Interviewer: What is the target, and what is being built against it?

Designer: The target is an OmpL47-type beta-barrel domain-containing protein from Actinomycetes, and the sequence may be just one domain of it. The binder is a nanobody of 125 residues. Both the structures and the binding outcomes here are computed from predicted interfaces; nothing has been measured.

Interviewer: For reference, the target sequence is: MSVTESGAHTFAYRATDRAGNTSPVATLRFTVVSPEDDTTLPQVAAALTGTQDWAWNYVGSATVTLTASDVGSGLDKVEYSLDGQPFAVYTKPLKVDQPGAHVLSYRATDKAGNMVVGTAPFMIVEPAAE
And the starting nanobody, numbered straight along its chain, is: QVQLQESGGGTVQPGGSLKLSCSAAPEPGVRILKYGWFRQAPGQEREFVAGIRVSDDKTYYADSVKGRFTISRDNAMNAVYLQMNSVKAEDTAVYYCAAQAIFRSGGKPFKTIYWGQGTQVTVSS

Predicted complex (target, then binder):
């Protein structure tokens, strides 16, 4: 299904509906609001939890939780892509434990096809050797 | 949401000084816990430069900048600064302001990092 049918497609940094709401956690591009009447964009946010060191790296692992909502037509799906992998449907928190730099891409789509995207870079380091 | 705006980037000679500024605009209900400066040179991963904890102003520095850079903040202005002294060619990078903040969504607390757009610092002879 093409996102362009709803008028919202892009890695929008900000998305604006009739109420002027801005999507949280959009880092690279705008989502263009659909011209359809009273269409609201979904909302999506990412949170990372885990033990961090002094340089804001996650030690050992990080758990990714996505939250999403839609006041308009209702939420269709929430998806994620880790490190450029194909998008997968988000159903439960993700544990990421591979050391190194990671980029999480995430998106929420409502039933009208409106979409909001976000990204979250993070670093996992191995626990310090004894 | 926290909007972060960097300023003060530019070209500086080796051994010179430059001060970066970052203003923060958190939305209601969002509380900033720490500020940081990160940098990224072409072909390299983004690296931590300096951080300051809001609760007690404790500061942290990467070894590569200790003694040369100083992070500070102005609580009333929601601003954080990076004073760069004795700059070297290796300090050339895009510098990003970052804020780690907590907010609630659906009654659950979430902690995430907000990033500015970056400001270029170029150390050239």
């Amino acid at each position: 299904m093409s996102v362009t049918e709803s008028g919202a497609h892009t890695f929008a940094y900000r998305a604006t509906d009739r109420a002027g709401n801005t999507s949280p956690v959009a880092t690279l591009r705008f989502t263009v609001v659909s011209p359809e009447d009273d269409t609201t964009l979904p909302q999506v946010a990412a949170a990372l939890t885990g033990t961090q060191d002094w340089a804001w790296n996650y030690v050992g692992s990080a758990t990714v939780t996505l939250t999403a909502s839609d006041v308009g037509s209702g939420l269709d799906k929430v998806e994620y892509s880790l490190d450029g992998q194909p998008f997968a449907v988000y159903t439960k928190p993700l544990k990421v434990d591979q050391p190194g730099a990671h980029v999480l891409s995430y998106r929420a789509t409502d039933k009208a096809g409106n979409m909001v995207v976000g990204t979250a870079p993070f670093m996992i380091v191995e626990p310090a050797a004894e | 949401q926290v909007q972060l705006q960097e300023s003060g980037g530019g070209t500086v000679q080796p051994g010179g000084s430059l001060k970066l500024s970052c203003s923060a605009a958190p939305e209601p209900g969002v509380r900033i816990l720490k500020y940081g400066w990160f940098r990224q040179a072409p072909g390299q991963e983004r690296e931590f430069v300096a951080g300051i904890r809001v609760s007690d102003d404790k500061t942290y520095y990467a070894d590569s900048v200790k003694g040369r850079f100083t992070i500070s903040r102005d609580n009333a202005m929601n601003a954080v600064y990076l004073q760069m002294n004795s700059v070297k060619a290796e300090d050339t990078a895009v510098y990003y302001c970052a804020a780690q903040a907590i907010f609630r969504s659906g009654g659950k607390p979430f902690k995430t990092i907000y990033w500015g757009q970056g400001t270029q610092v170029t150390v050239s002879s």
Where on the target does it sit?

Designer: On a loop and the strands beside it. The target's loop offers W54, A55 and W56, two of them large aromatics, plus the polar Q52. Its strands offer A45, A47 and T67, with A101, P121 and M123 at another edge. In the starting model, the binder's K34, F38, F48, A98, Q100 and I113 all lean on W56. Y60 and F48 cover W54, F103 and F110 reach the strands, and E45 and W115 hold the far edge.

Interviewer: Trial 1 is G36V. G36 is in CDR1 and only grazes the target's W56. Does G36V sacrifice binding strength?

Designer: Yes, a large share of it is predicted to be lost, so the parent sequence stays as it was. The model no longer settles on a reliable arrangement. Glycine has no side chain, so the likely problem is valine's added bulk.

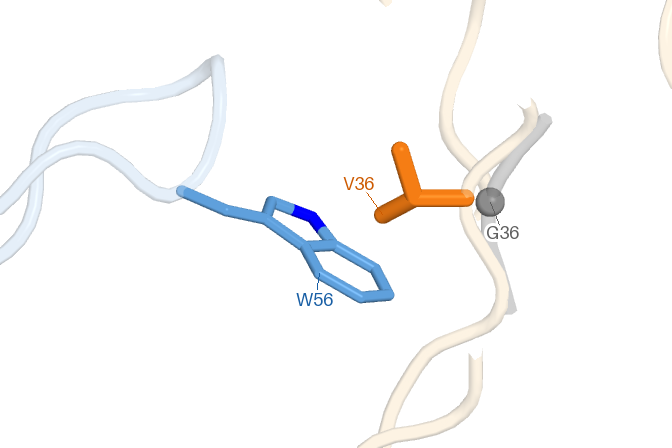
G36V, with the old residue in gray, the new one in orange and the target's W56 in blue, laid onto the earlier design's pose. In every panel, a dashed line is a polar contact in that particular model; the discussion ignores those that don't recur across predictions.

Interviewer: Trial 2 is I113T, in CDR3, where I113 rests against the target's W56. Would it tighten or loosen the grip on the target?

Designer: Tighten it, by prediction, so T113 joins the parent sequence. Threonine still rests against W56. It is smaller and more polar than isoleucine, but the contacts alone don't show why it does better.

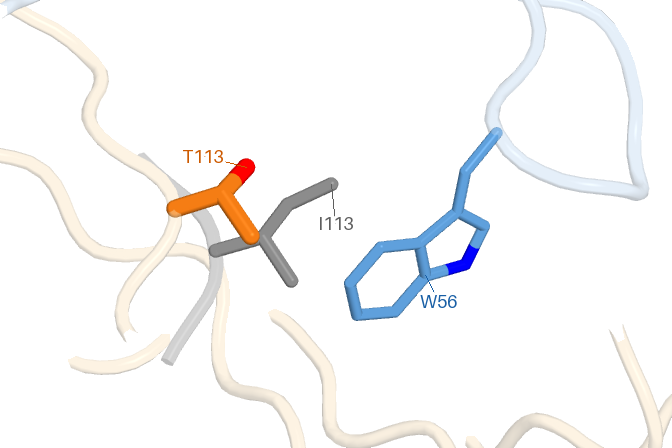
I113T beside the target's W56.

Interviewer: Trial 3 joins three substitutions, G36Q+A99L+K111H. G36 and A99 each brush W56, while K111 lies lightly against the target's A47, L48 and Q52. Is binding impaired?

Designer: Yes, severely impaired in the prediction, and the parent sequence is kept. No dependable interface remains to read. Two of the three swaps put larger side chains where small ones sat near W56, which may be the trouble, but the trial can't say which substitution is to blame.

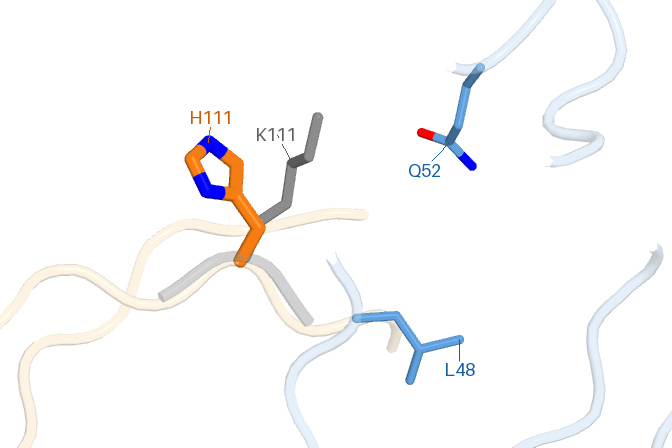
K111H near the target's L48 and Q52, laid onto the earlier design's pose.

Interviewer: Trial 4 is Y35M+F103Q+K111Y. Y35 skims W56, F103 has no lasting contact in the current parent, and K111 is lightly placed as before. True or false: compared with the parent sequence, this changes binding very little?

Designer: False; binding is predicted to deteriorate greatly, and the parent sequence stands. The modelled complex loses its definition. Two aromatic side chains disappear and a positive charge goes too, but their effects can't be separated here.

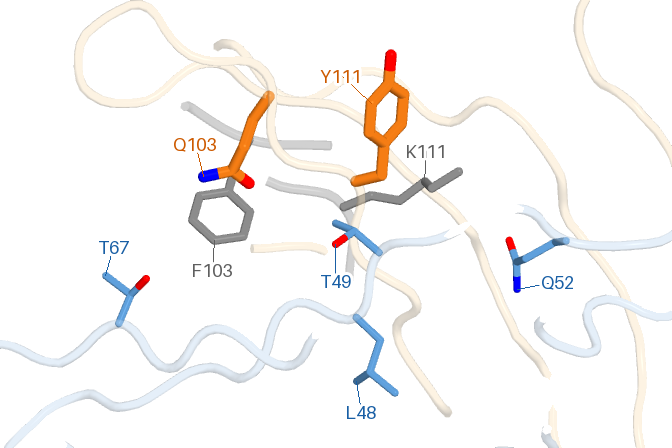
F103Q and K111Y near the target's L48, T49, Q52 and T67.

Interviewer: Trial 5 takes position 103 alone: F103Y, starting from that phenylalanine without a lasting contact. Is it a gain-of-affinity substitution?

Designer: No, affinity is predicted to be about unchanged, so F103 remains in the parent sequence. Tyrosine lightly touches the target's A45, A47 and T67. It keeps the aromatic ring and adds a hydroxyl, and such faint contacts plausibly count for little.

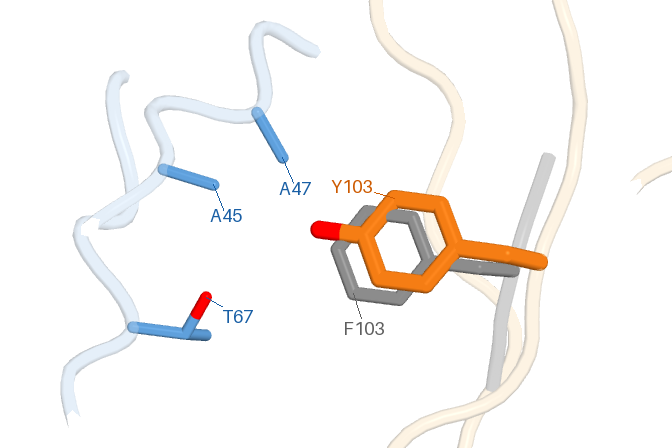
F103Y near the target's A45, A47 and T67.

Interviewer: Trial 6 pairs that same F103Y with K34S. K34, in CDR1, lies against W56. Does the pair sacrifice binding strength?

Designer: Yes, and the predicted loss is large; the parent sequence is unchanged. The interface can't be placed with any certainty. Since F103Y alone is close to neutral, suspicion falls on K34S, whose short side chain gives up lysine's reach over W56, or on the pairing itself.

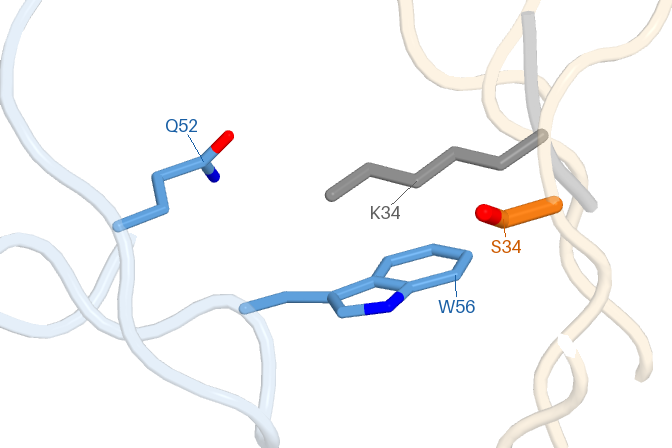
K34S near the target's Q52 and W56.

Interviewer: Trial 7 is G36R+F110W+K111I. G36 grazes W56, F110 sits on the target's T67, and K111 lightly meets A47, L48 and Q52. Would this tighten or loosen the grip?

Designer: Loosen it badly, according to the prediction, so nothing carries forward. The model offers no trustworthy placement. Arginine brings both bulk and charge to a glycine position, a likely burden, though the other two changes may share the blame.

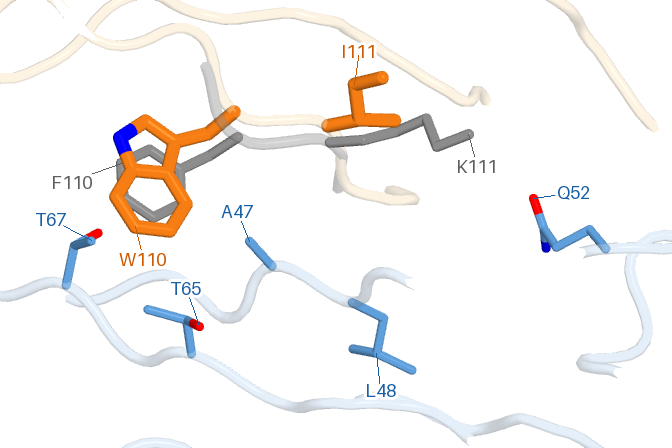
F110W and K111I near the target's A47, L48, Q52, T65 and T67, laid onto the earlier design's pose.

Interviewer: Trial 8 is Q100L, in CDR3. Q100 hydrogen-bonds to the target's Q52 and also rests on W56. Is binding impaired?

Designer: Yes, it's predicted to be plainly weaker, and Q100 stays in the parent sequence. Leucine still covers W56 but has no polar group to pair with Q52. Losing that hydrogen bond is the likely cost.

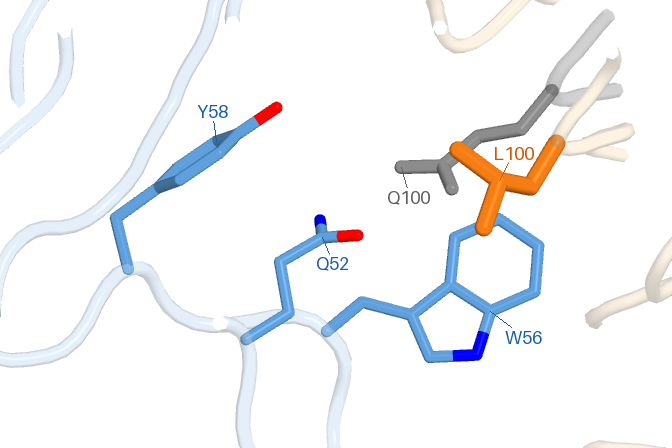
Q100L near the target's Q52, W56 and Y58.

Interviewer: Trial 9 is Y60M+F110V+T112F. Y60 lies on the target's W54, F110 on T67, and T112 hydrogen-bonds to the backbone of A46. True or false: binding changes very little?

Designer: False; a steep drop is predicted, and the parent sequence holds. The predicted complex falls apart as a readable model. Phenylalanine can't replace the side-chain hydrogen bond of T112, and two aromatic contacts are swapped for aliphatic ones, but the shares of blame are unknown.

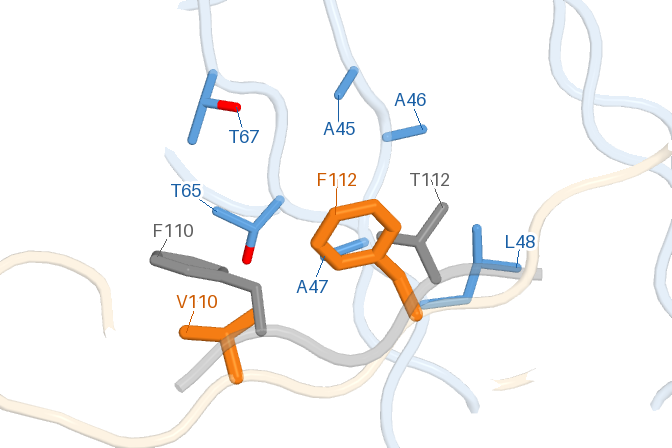
F110V and T112F near the target's A45, A46, A47, L48, T65 and T67.

Interviewer: Trial 10 returns to the glycine that skims W56, now alone, as G36Y. An aromatic facing a tryptophan sounds attractive. Is it a gain-of-affinity substitution?

Designer: No, it's predicted to reduce affinity greatly, so G36 stays. Again the model can't commit to a pose. As with valine, the likely reason is that this spot has little room for a side chain, aromatic or not.

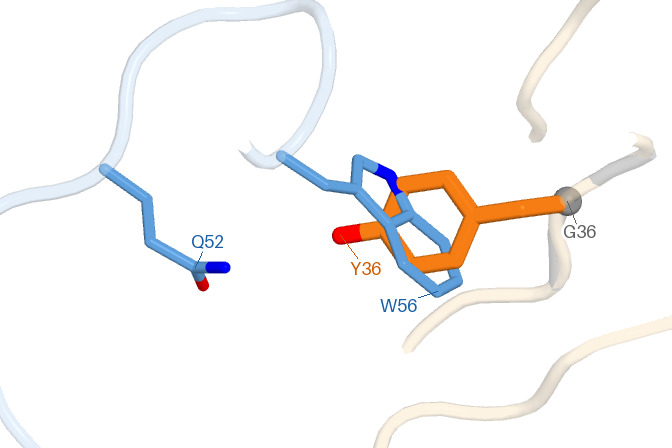
G36Y near the target's Q52 and W56, laid onto the earlier design's pose.

Interviewer: Trial 11 is S105F+F110L, both in CDR3. S105 has no lasting contact, and F110 sits on T67. Does the pair sacrifice binding strength?

Designer: No, strength is predicted to improve, and both substitutions enter the parent sequence. F105 now covers the target's T67, A68 and S69, while L110 meets A47 and T67. The whole pose shifts as well. New hydrophobic surface at 105 is a plausible source of the gain, though the two changes weren't separated.

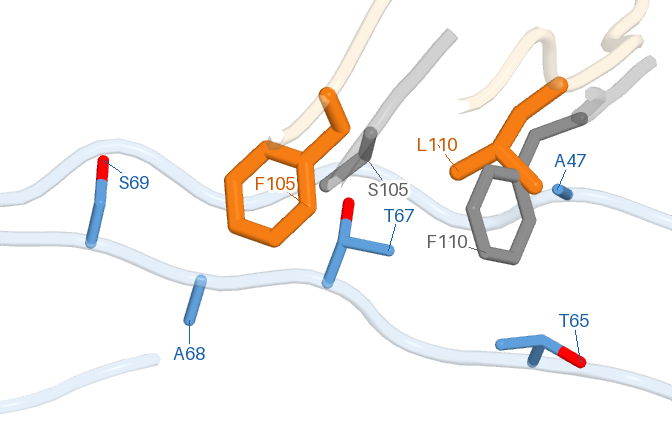
S105F and F110L near the target's A47, T65, T67, A68 and S69.

Interviewer: Trial 12 is K34S+F103Y+L110Y. In the shifted parent, K34 rests on W56, F103 on A45, and L110 on A47 and T67. Would this tighten or loosen the grip?

Designer: Tighten it, in the prediction, so all three carry forward. Y103 now spans A45, A47 and T67 and hydrogen-bonds to T67. Y110 keeps its partners, and K111 gains a hydrogen bond to Q52. In exchange, S34 only skims W56, and F48 lets go of it. The added polar pairing probably outweighs those losses, but no single substitution can claim the credit.

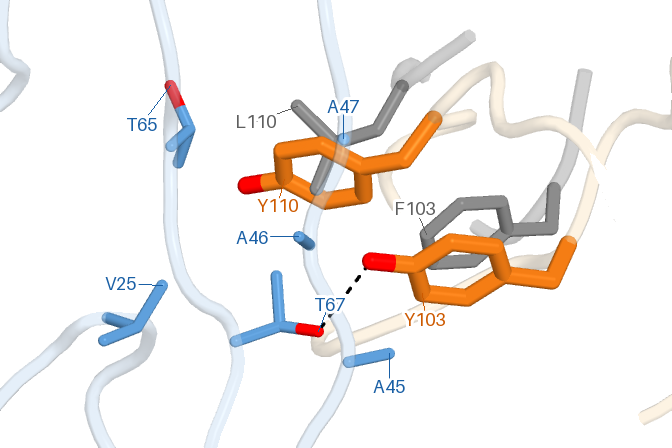
F103Y and L110Y near the target's V25, A45, A46, A47, T65 and T67.

Interviewer: Trial 13 is G36R+Y103P. G36 still grazes W56, and Y103 has the strand contacts and hydrogen bond just described. Is binding impaired?

Designer: Yes, heavily, by prediction, and the parent sequence stays. No firm pose comes out. Proline has neither tyrosine's ring nor its hydroxyl, which likely hurts, but arginine at 36 may hurt as well.

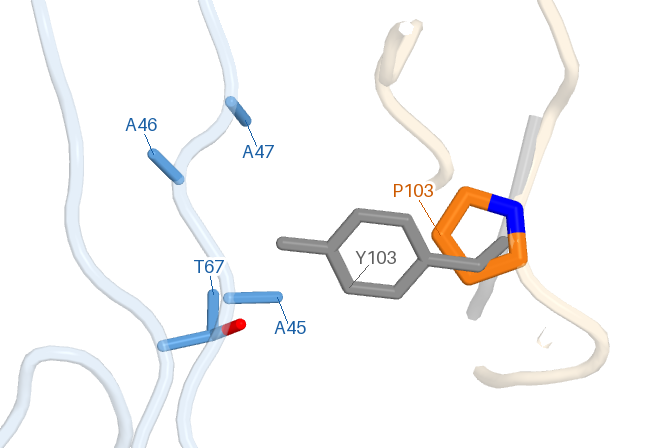
Y103P near the target's A45, A46, A47 and T67, laid onto the earlier design's pose.

Interviewer: Trial 14 is F105Y+Y110F, which moves one hydroxyl off and another on. F105 covers T67, A68 and S69; Y110 covers A47 and T67. True or false: binding changes very little?

Designer: False; binding is predicted to deteriorate sharply, and the parent sequence is kept. Yet Y105 holds T67 and A68 and gains a hydrogen bond to the backbone of A68, losing only S69, and F110 touches A47, T65 and T67. These contacts don't explain the size of the drop.

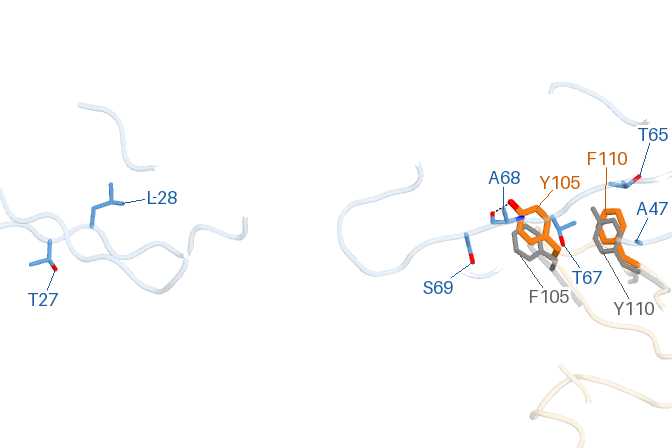
F105Y and Y110F near the target's T27, L28, A47, T65, T67, A68 and S69.

Interviewer: Trial 15 is Y103R, by itself. Y103 lies on A45, A47 and T67 and hydrogen-bonds to T67. Is it a gain-of-affinity substitution?

Designer: No, it's predicted to reduce affinity greatly, and Y103 stays. Arginine only brushes A45 and T67. F105 also loses A68 and S69, and Y110 loses T67. A charged, non-aromatic side chain probably suits this mostly nonpolar strand surface poorly.

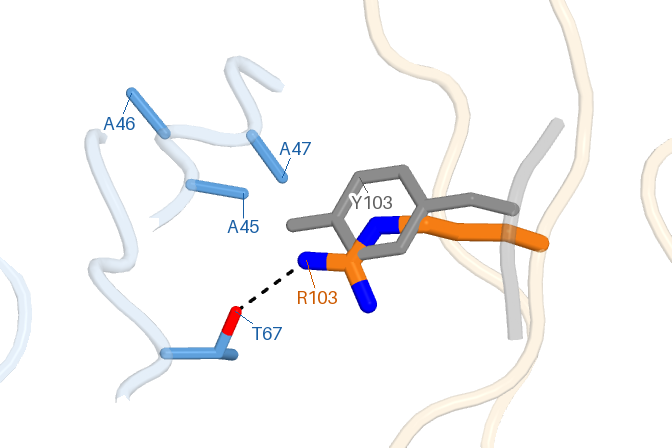
Y103R near the target's A45, A46, A47 and T67.

Interviewer: So which design do the predictions favor overall?

Designer: The parent sequence as trial 12 left it, predicted to be far better than the start. It carries K34S, F103Y, S105F, F110Y and I113T: QVQLQESGGGTVQPGGSLKLSCSAAPEPGVRILSYGWFRQAPGQEREFVAGIRVSDDKTYYADSVKGRFTISRDNAMNAVYLQMNSVKAEDTAVYYCAAQAIYRFGGKPYKTTYWGQGTQVTVSS

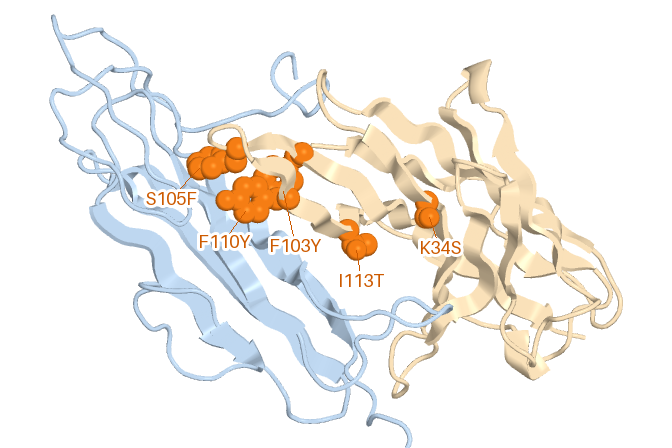
The whole final complex, with the target in pale blue, the binder in pale orange and the side chains that differ from the start as orange spheres.

Interviewer: What does this target want from a binder?

Designer: The predictions favor a CDR3 that lays aromatics along the strands and keeps a few polar contacts. Position 103 wants an aromatic: tyrosine matches phenylalanine early on and hydrogen-bonds to T67 in the final design, while arginine fails alone. Phenylalanine at 105 covers T67, A68 and S69, and tyrosine at 110 covers A47 and T67. Changing those two together fails, for reasons the contacts leave open.

Interviewer: And around the loop?

Designer: Keep Q100 for its hydrogen bond to Q52, and threonine at 113 against W56. K111 and T112 also hydrogen-bond to the target in the final model, but they were changed only within failing groups, so the case for keeping them is softer. F38, F48 and Y60 cover the two tryptophans, and E45 and W115 hold the far edge. Of these five, only Y60 was ever varied, and never alone.

Interviewer: What should be avoided?

Designer: Any side chain at 36, above all: valine and tyrosine each fail alone, and glutamine and arginine fail in company. Avoid charge at 103, and loss of the polar group at 100. Treat serine at 34 as dependent on its surroundings, since it appears in one failing group and one successful one.